Reading substitutions in a minibinder against a PaaI family thioesterase

The starting design is a helical minibinder of 66 residues. Its first and third helices lie against a patch of strands and an adjoining loop on the target, a PaaI family thioesterase from Erythrobacteraceae. All structures and binding effects here are model predictions, and experiments might show something different.

Target sequence: MSTRDGTLLPCPDQPGWQEWHVPGPFNRDILGRLLVRDAGDGTARTRIDPLPHMGNVAGYVHGGIISAFADVSLFAGPGILLGKDFAAATTIELSVQFVGAGSMDQPLEAIVSVLRETGRMIFIQGRIVQGDSPVAGFSGIVRKLSA

Starting binder sequence: SMTFFEQFAENADEFEEAIEDIDDPEERGEVIERFLEELREDFDLDDPAELAEAQRMADSLREAYQ

Predicted structure:
Amino acid sequence: MSTRDGTLLPCPDQPGWQEWHVPGPFNRDILGRLLVRDAGDGTARTRIDPLPHMGNVAGYVHGGIISAFADVSLFAGPGILLGKDFAAATTIELSVQFVGAGSMDQPLEAIVSVLRETGRMIFIQGRIVQGDSPVAGFSGIVRKLSA
Amino acid sequence: SMTFFEQFAENADEFEEAIEDIDDPEERGEVIERFLEELREDFDLDDPAELAEAQRMADSLREAYQ
């Protein structure tokens, strides 16, 4: 399996959600299960549930986890919104603005938009929230597989 | 107003069309640089944070489109 974004799998234990499955130890052991759904308003919603190893020294979600969640969301969002089955795509650019602390006691969710898709790239914007509390903003560019 | 990211995305189809038929690496690089510089000229260069963001993003895009 390549180092690419992933595939959509059913997630029966979380009604309304699908799993964005990315093979390999980083996603399996560090980021955990990433869920995704079409929000019905032109955005996707992605989600991870905090795990004990994700905490920083202050007891909040580590910025590295926030960044990794944003990165995978650059693929999961287009995956569900555009029907993309990314076979060989890479992150070109990821920018994250940390605006609030992530609680270890609630799911992290991102609201993800595809700003534009071109022949070579997908331009994505999003924000990470917990309920009404903002955690981060992000943007990124994914390069698609050359055909 | 729009960020550099948003402005590049808005123009990315035209940019990709402009370079799609250029096989010579030197000529291709010159077109890429001209496009990126023209976009950057639309920004307020007085804000160091915006300048740094634009320069960093331009470097990433240059690599991606080479």
């Amino acid at each position: 399996m390549s180092t690419r974004d992933g595939t959509l799998l059913p997630c029966p234990d979380q009604p309304g959600w699908q799993e964005w499955h990315v093979p390999g130890p980083f996603n399996r052991d560090i980021l955990g299960r990433l869920l995704v759904r079409d929000a019905g308003d032109g955005t996707a919603r992605t989600r991870i549930d905090p795990l004990p190893h994700m905490g920083n020294v202050a007891g909040y979600v580590h910025g590295g986890i926030i960044s990794a969640f944003a990165d995978v969301s650059l693929f999961a969002g287009p995956g569900i919104l555009l029907g993309k089955d990314f076979a060989a795509a890479t992150t070109i650019e990821l920018s994250v603005q940390f605006v609030g602390a992530g609680s270890m006691d609630q799911p992290l969710e991102a609201i993800v938009s595809v700003l534009r898709e071109t022949g070579r790239m997908i331009f994505i914007q999003g924000r990470i929230v917990q309920g009404d509390s903002p955690v981060a903003g992000f943007s990124g560019i994914v390069r698609k597989l050359s055909a | 107003s729009m960020t550099f990211f948003e402005q590049f995305a808005e123009n990315a189809d035209e940019f990709e069309e402009a370079i799609e038929d250029i096989d010579d690496p030197e000529e291709r690089g010159e077109v890429i640089e001209r496009f990126l510089e023209e976009l950057r000229e639309d920004f307020d260069l007085d804000d160091p944070a915006e300048l740094a963001e634009a320069q960093r993003m331009a470097d990433s895009l240059r690599e991606a489109y080479q």

Along the binder's first helix, Phe5, Phe8, Ala9 and Ala12 gather around target Phe123, while Asp13 forms a salt bridge with target Arg116 and Glu16 reaches the loop. The third helix faces target Ile92, Glu93 and Ile141. Each step alters the parent, meaning the best design so far, and is compared with it. Substitutions always refer to the binder.

Is the predicted effect of Leu61Thr on affinity positive, negative, or null? Strongly negative. In the parent, Leu61 on the third helix rests against target Ile141, but the variant has no reliable bound position. Threonine is shorter, more polar and less suited to a helix, so it probably replaces this hydrophobic contact poorly. Leucine stays.

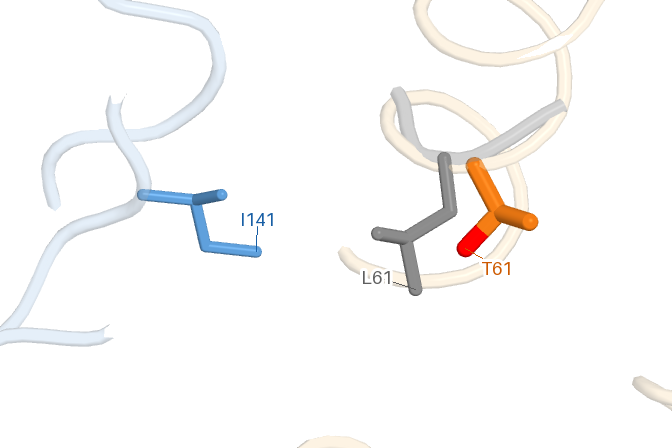
Leu61Thr near target Ile141, with the old side chain in gray, the new one in orange and target residues in blue. These views use one predicted model apiece and draw its polar contacts as dashes; the discussion ignores those that don't recur across predictions.

Does Phe5Gln make the modelled binder stickier to the target? No, far less sticky. The Phe5 ring on the first helix spreads across target Leu115, Phe123, Gln125 and the strand from Ser139 to Ile141. With glutamine, the binder cannot be placed with confidence. A flexible, polar side chain is probably a poor cover for this largely nonpolar patch, and Phe5 is kept.

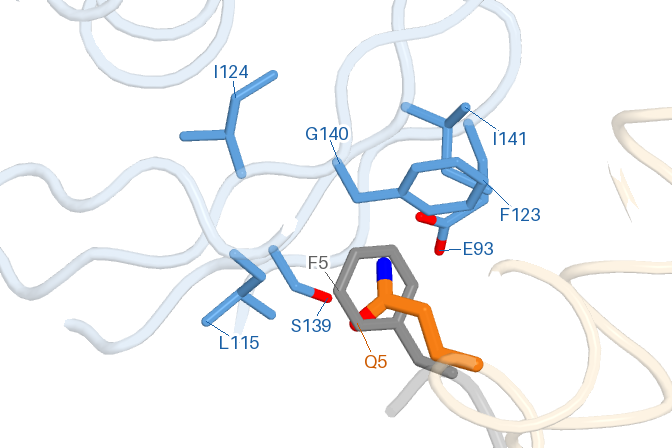
Phe5Gln with target Leu115, Phe123 and Ser139 to Ile141.

Could Glu10Asp + Glu16Asp weaken the predicted interaction? Yes, it likely weakens it greatly. Both sit on the first helix. Glu10 only grazes target Arg116, whereas Glu16 hydrogen bonds to target Thr118 and the backbone of Gly119 and Arg120. Aspartate keeps the charge but shortens the reach and favors helices less. Falling short of the loop could explain why no convincing complex forms, though the two effects cannot be separated. Neither substitution is retained.

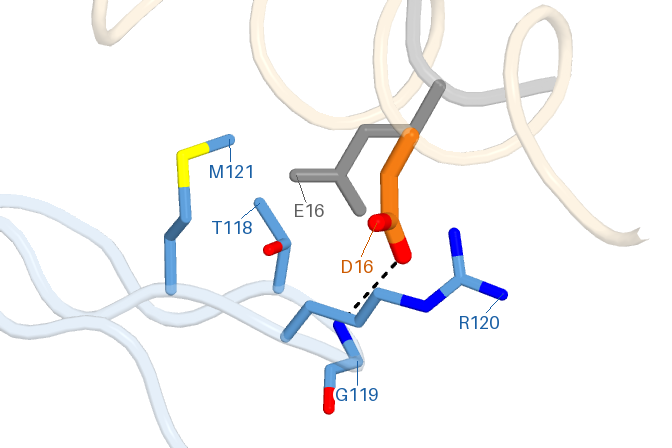
Glu16Asp beside the target stretch from Thr118 to Met121.

Is the computed effect of Met57Tyr on affinity positive, negative, or null? Negative, by a wide margin. Met57 on the third helix lies against target Glu93, and with tyrosine the binding arrangement becomes uncertain. A rigid ring may not fit where methionine can bend, although that contact alone does not explain so large a loss. The parent is unchanged.

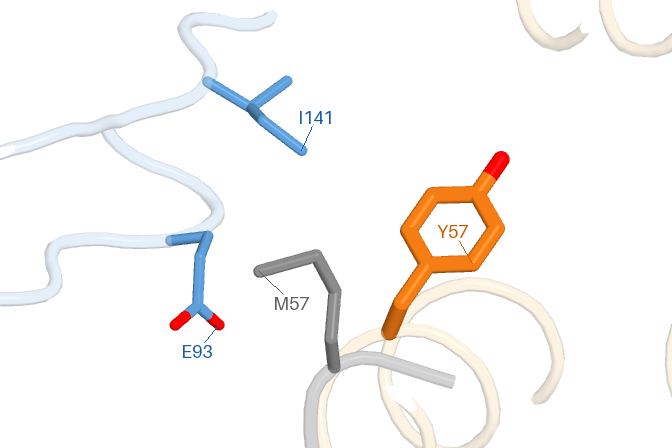
Met57Tyr laid onto the parent's pose, with target Glu93 and Ile141.

Does Glu53Arg make the binder stickier in the model? Yes, stickier. Glu53 on the third helix has no steady contact with the target. Arginine forms a salt bridge with target Glu93, leans on Ser95 and hydrogen bonds to Ser139, so a long, positive side chain appears to suit this acidic, polar spot.

The rest of the interface adjusts too. Binder Arg56 and Ser60 give up their bonds to the Glu93 side chain, and binder Arg28 is no longer close to the like charge of target Arg120. Binder Phe8, Phe15 and Glu16 gain contact with target Met121. This variant becomes the parent.

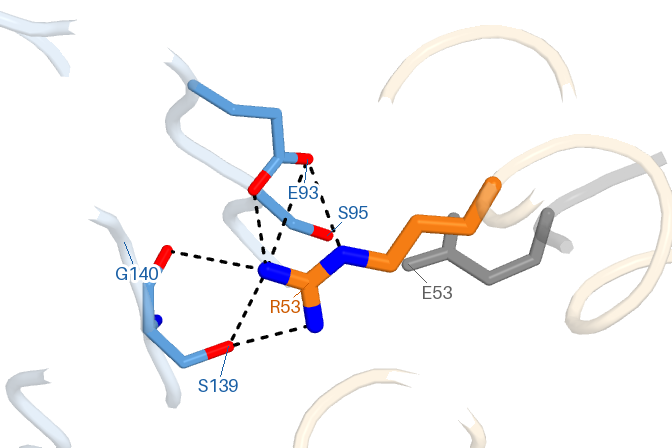
Glu53Arg with target Glu93, Ser95 and Ser139.

Could Ala12Pro weaken the modelled interaction? Yes, it likely does so severely. Ala12 nestles against target Phe123 from within the first helix. Proline lacks the backbone NH needed for helical hydrogen bonding, so it probably distorts a helix that supplies much of the interface. No dependable binding position emerges, and alanine remains.

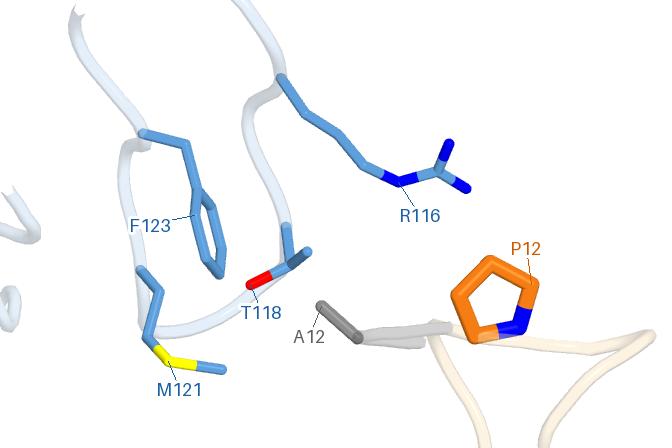
Ala12Pro laid onto the parent's pose, near target Arg116, Met121 and Phe123.

Is the expected effect of Leu61Arg on affinity positive, negative, or null? Heavily negative. In the current parent Leu61 touches target Ile92, and the arginine variant fails to settle convincingly on the target. Like threonine, arginine brings a polar group into hydrophobic surroundings, this time with a charge that is costly to remove from water. The substitution is dropped.

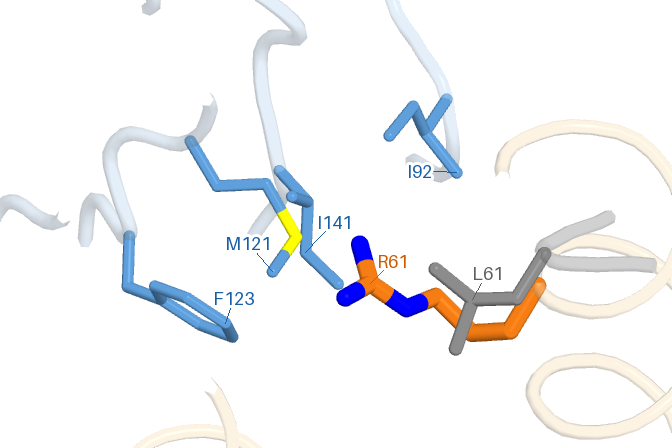
Leu61Arg laid onto the parent's pose, among target Ile92, Met121, Phe123 and Ile141.

Does Phe5Gln + Glu16Arg make the binder stickier, as predicted? No, much less sticky. The pair removes the ring covering target Leu115, Phe123 and Ile141 and reverses the charge beside target Arg120, leaving the placement of the binder unresolved. Repulsion is plausible, but Phe5Gln was already very damaging alone in the earlier parent, so this step says little about Glu16Arg itself. Both are discarded.

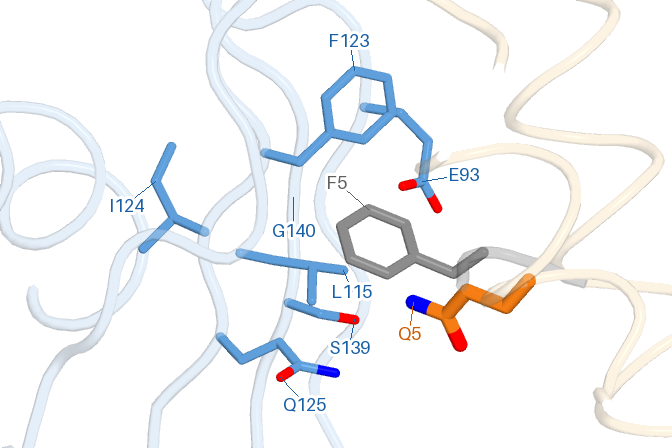
Phe5Gln laid onto the parent's pose, with target Leu115, Phe123, Gln125 and Ser139.

Could Gln7Met + Ser60Ala weaken the computed interaction? Unlikely; it should strengthen it. Position 7 on the first helix makes no steady target contact as either residue. On the third helix, Ser60 touches target Ile92 and hydrogen bonds to its backbone, while alanine keeps the touch without the bond. The contacts therefore do not explain the gain. Both new residues favor helices, and alanine suits a nonpolar neighbor, but neither can be credited alone. The pair passes into the new parent.

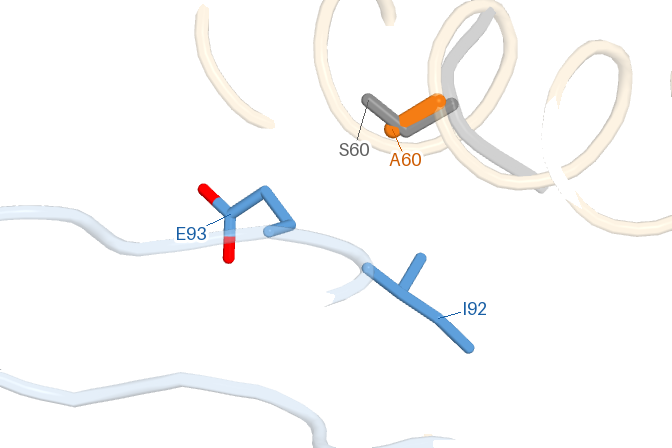
Ser60Ala next to target Ile92 and Glu93.

Is the predicted effect of Arg56Leu on affinity positive, negative, or null? Negative. By now Arg56 on the third helix only brushes target Glu93 and Ser95. Leucine makes no lasting contact, although binder Met57 gains one with target Ile141. Positive charge near Glu93 may help even without a steady salt bridge. Arg56 is kept.

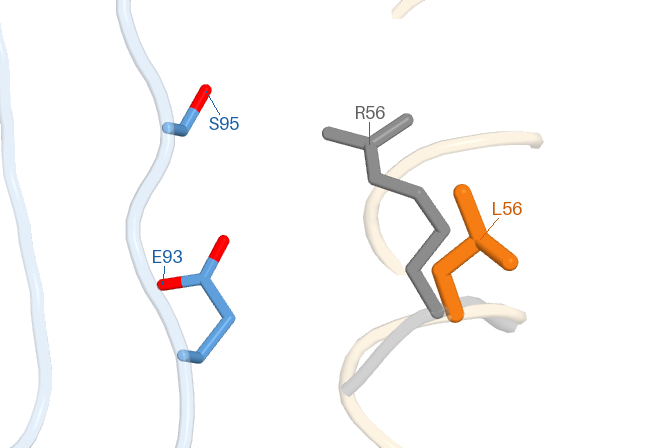
Arg56Leu with target Glu93 and Ser95.

Does Arg53Asn + Ala64Gly make the modelled binder stickier? No, far less sticky. Short, neutral asparagine loses the salt bridge to target Glu93, the contact with Ser95 and the hydrogen bonds to Ser139. Farther along the third helix, glycine keeps the backbone hydrogen bond from position 64 to target Arg143, but lacks the methyl group that meets Ile92 and may loosen the helix. Either substitution could contribute, and the parent stands.

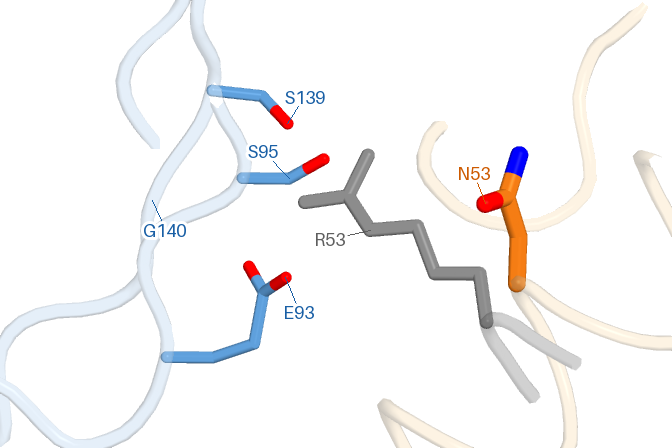
Arg53Asn with target Glu93, Ser95 and Ser139.

Could Phe5Ala weaken the predicted interaction? Yes, it likely weakens it sharply. Alanine cannot span the surface that Phe5 covers, from target Leu115 and Phe123 across to Ile141, and no trustworthy complex results. Since a small nonpolar residue fares badly just as polar glutamine does, the site seems to need hydrophobic bulk. Phe5 remains.

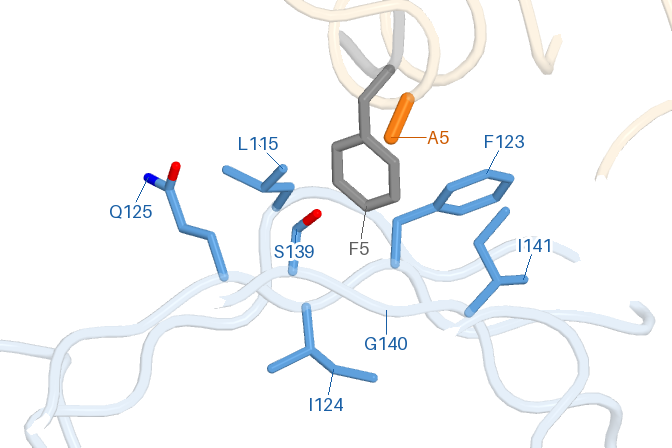
Phe5Ala with target Leu115, Phe123, Gln125 and Ile141.

Is the computed effect of Tyr65Phe on affinity positive, negative, or null? Positive. Near the end of the third helix, the parent's Tyr65 only skims target Arg120 and Met121. Phenylalanine settles against both, as well as Ile92 and Arg143, and binder Ala9 gains packing against target Arg116. Losing the hydroxyl probably lets the ring sit more snugly among hydrophobic side chains and the nonpolar stems of the arginines. Phe65 is carried forward in the new parent.

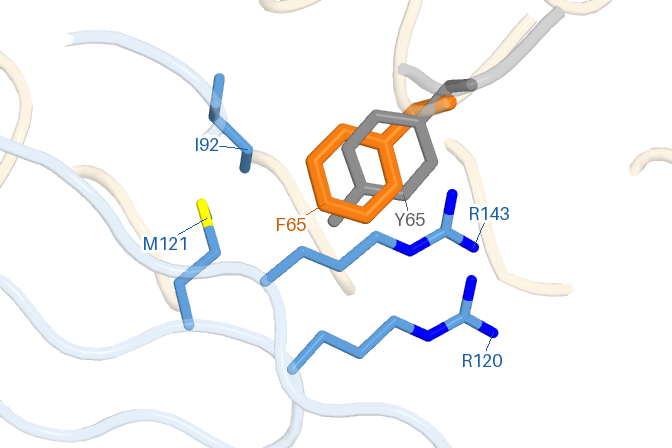
Tyr65Phe among target Ile92, Arg120, Met121 and Arg143.

Does Phe8Trp + Met57Lys make the binder stickier in the model? No, much less sticky. Phe8 on the first helix fits against target Met121, Phe123 and Ile141, where tryptophan may be too large. Lysine might seem a natural partner for target Glu93, which Met57 touches, but it would put a charge close to binder Arg53 and Arg56. The variant has no clear bound position to help tell these explanations apart, and it is set aside.

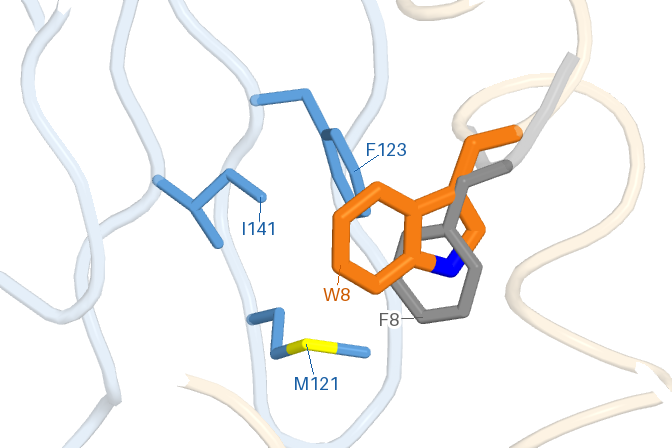
Phe8Trp with target Met121, Phe123 and Ile141.

Could Glu16Lys + Phe65Trp weaken the modelled interaction? Yes, very substantially. Lysine cannot accept the hydrogen bonds that Glu16 can take from the target loop, and it brings positive charge toward target Arg120. Tryptophan may crowd the space Phe65 fills between target Ile92, Arg120, Met121 and Arg143. The binder's placement becomes unreliable, with neither substitution singled out as the cause. The parent keeps both original residues.

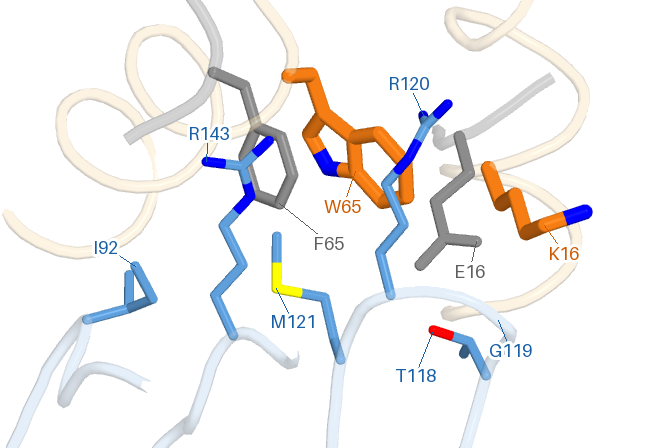
Phe65Trp + Glu16Lys with target Ile92, Thr118 to Met121, and Arg143.

Is the expected effect of Phe65Met on affinity positive, negative, or null? Negative. Methionine still reaches target Met121 and Arg143 but loses Ile92 and Arg120. Elsewhere, binder Phe8 loses its packing against target Met121, and Ala9 against target Arg116. A slender chain apparently fills this site less fully than a flat, nonpolar ring, so Phe65 stays.

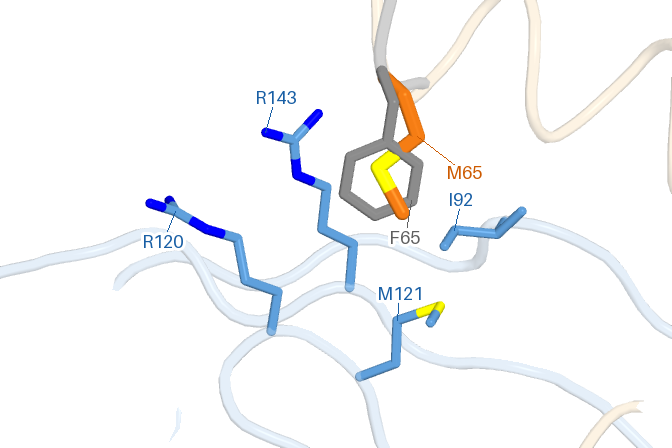
Phe65Met among target Ile92, Arg120, Met121 and Arg143.

Does Leu61Lys make the binder stickier, as computed? No, far less sticky. A charged side chain replaces the leucine that meets target Ile92, and the model finds no credible way to seat the binder. Together with threonine and arginine, lysine suggests that this position tolerates polar groups poorly, whether short or long. Leucine is retained.

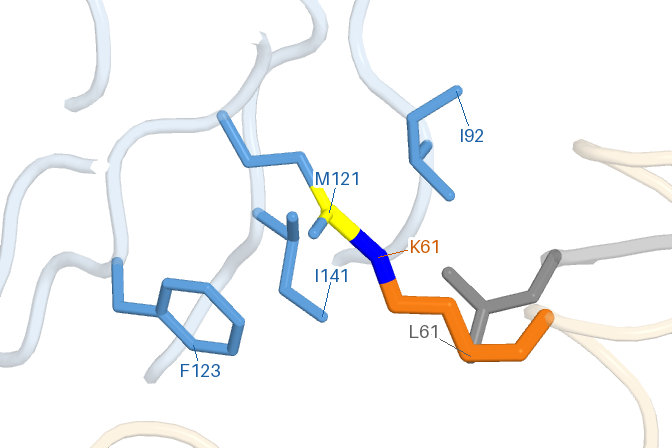
Leu61Lys laid onto the parent's pose, among target Ile92, Met121, Phe123 and Ile141.

The best design overall carries Gln7Met + Glu53Arg + Ser60Ala + Tyr65Phe. It is predicted to bind far better than the starting design, with a confidently modelled interface.

Final binder sequence: SMTFFEMFAENADEFEEAIEDIDDPEERGEVIERFLEELREDFDLDDPAELARAQRMADALREAFQ

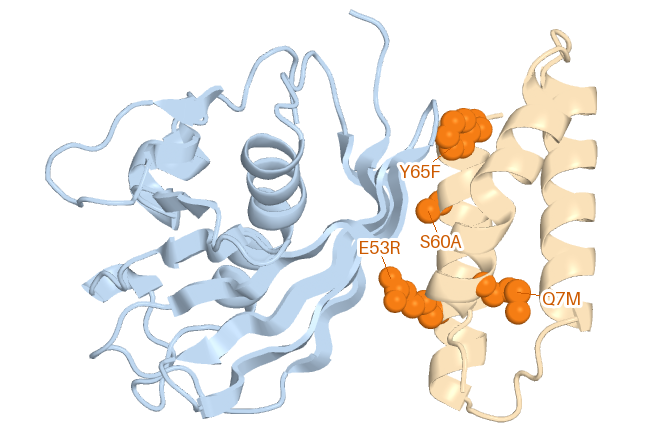
The whole final complex, with the target in pale blue, the binder in pale orange and side chains that differ from the start as orange spheres.

For this target, the predictions favor hydrophobic cover over the strands, with matched polar groups at the edges. Binder Phe5 and Phe8 spread over the patch around target Phe123 and Ile141, with small Ala9 and Ala12 alongside. Leu61, Ala60 and Ala64 meet target Ile92, and position 65 does better with phenylalanine than with tyrosine or methionine. Near target Glu93, the favored arrangement is arginine at 53 and 56, with flexible methionine at 57. At the other edge, acidic Asp13 pairs with target Arg116 and Glu16 bonds to the loop, although Asp13 is never varied and Glu16 is only varied alongside other positions.

The predictions argue against small or polar residues at 5, polar or charged residues at 61, tyrosine at 57 and proline within the first helix. Tryptophan at 8 or 65, glycine at 64 and a shortened or positive side chain at 16 also deserve caution, though that evidence comes only from paired substitutions.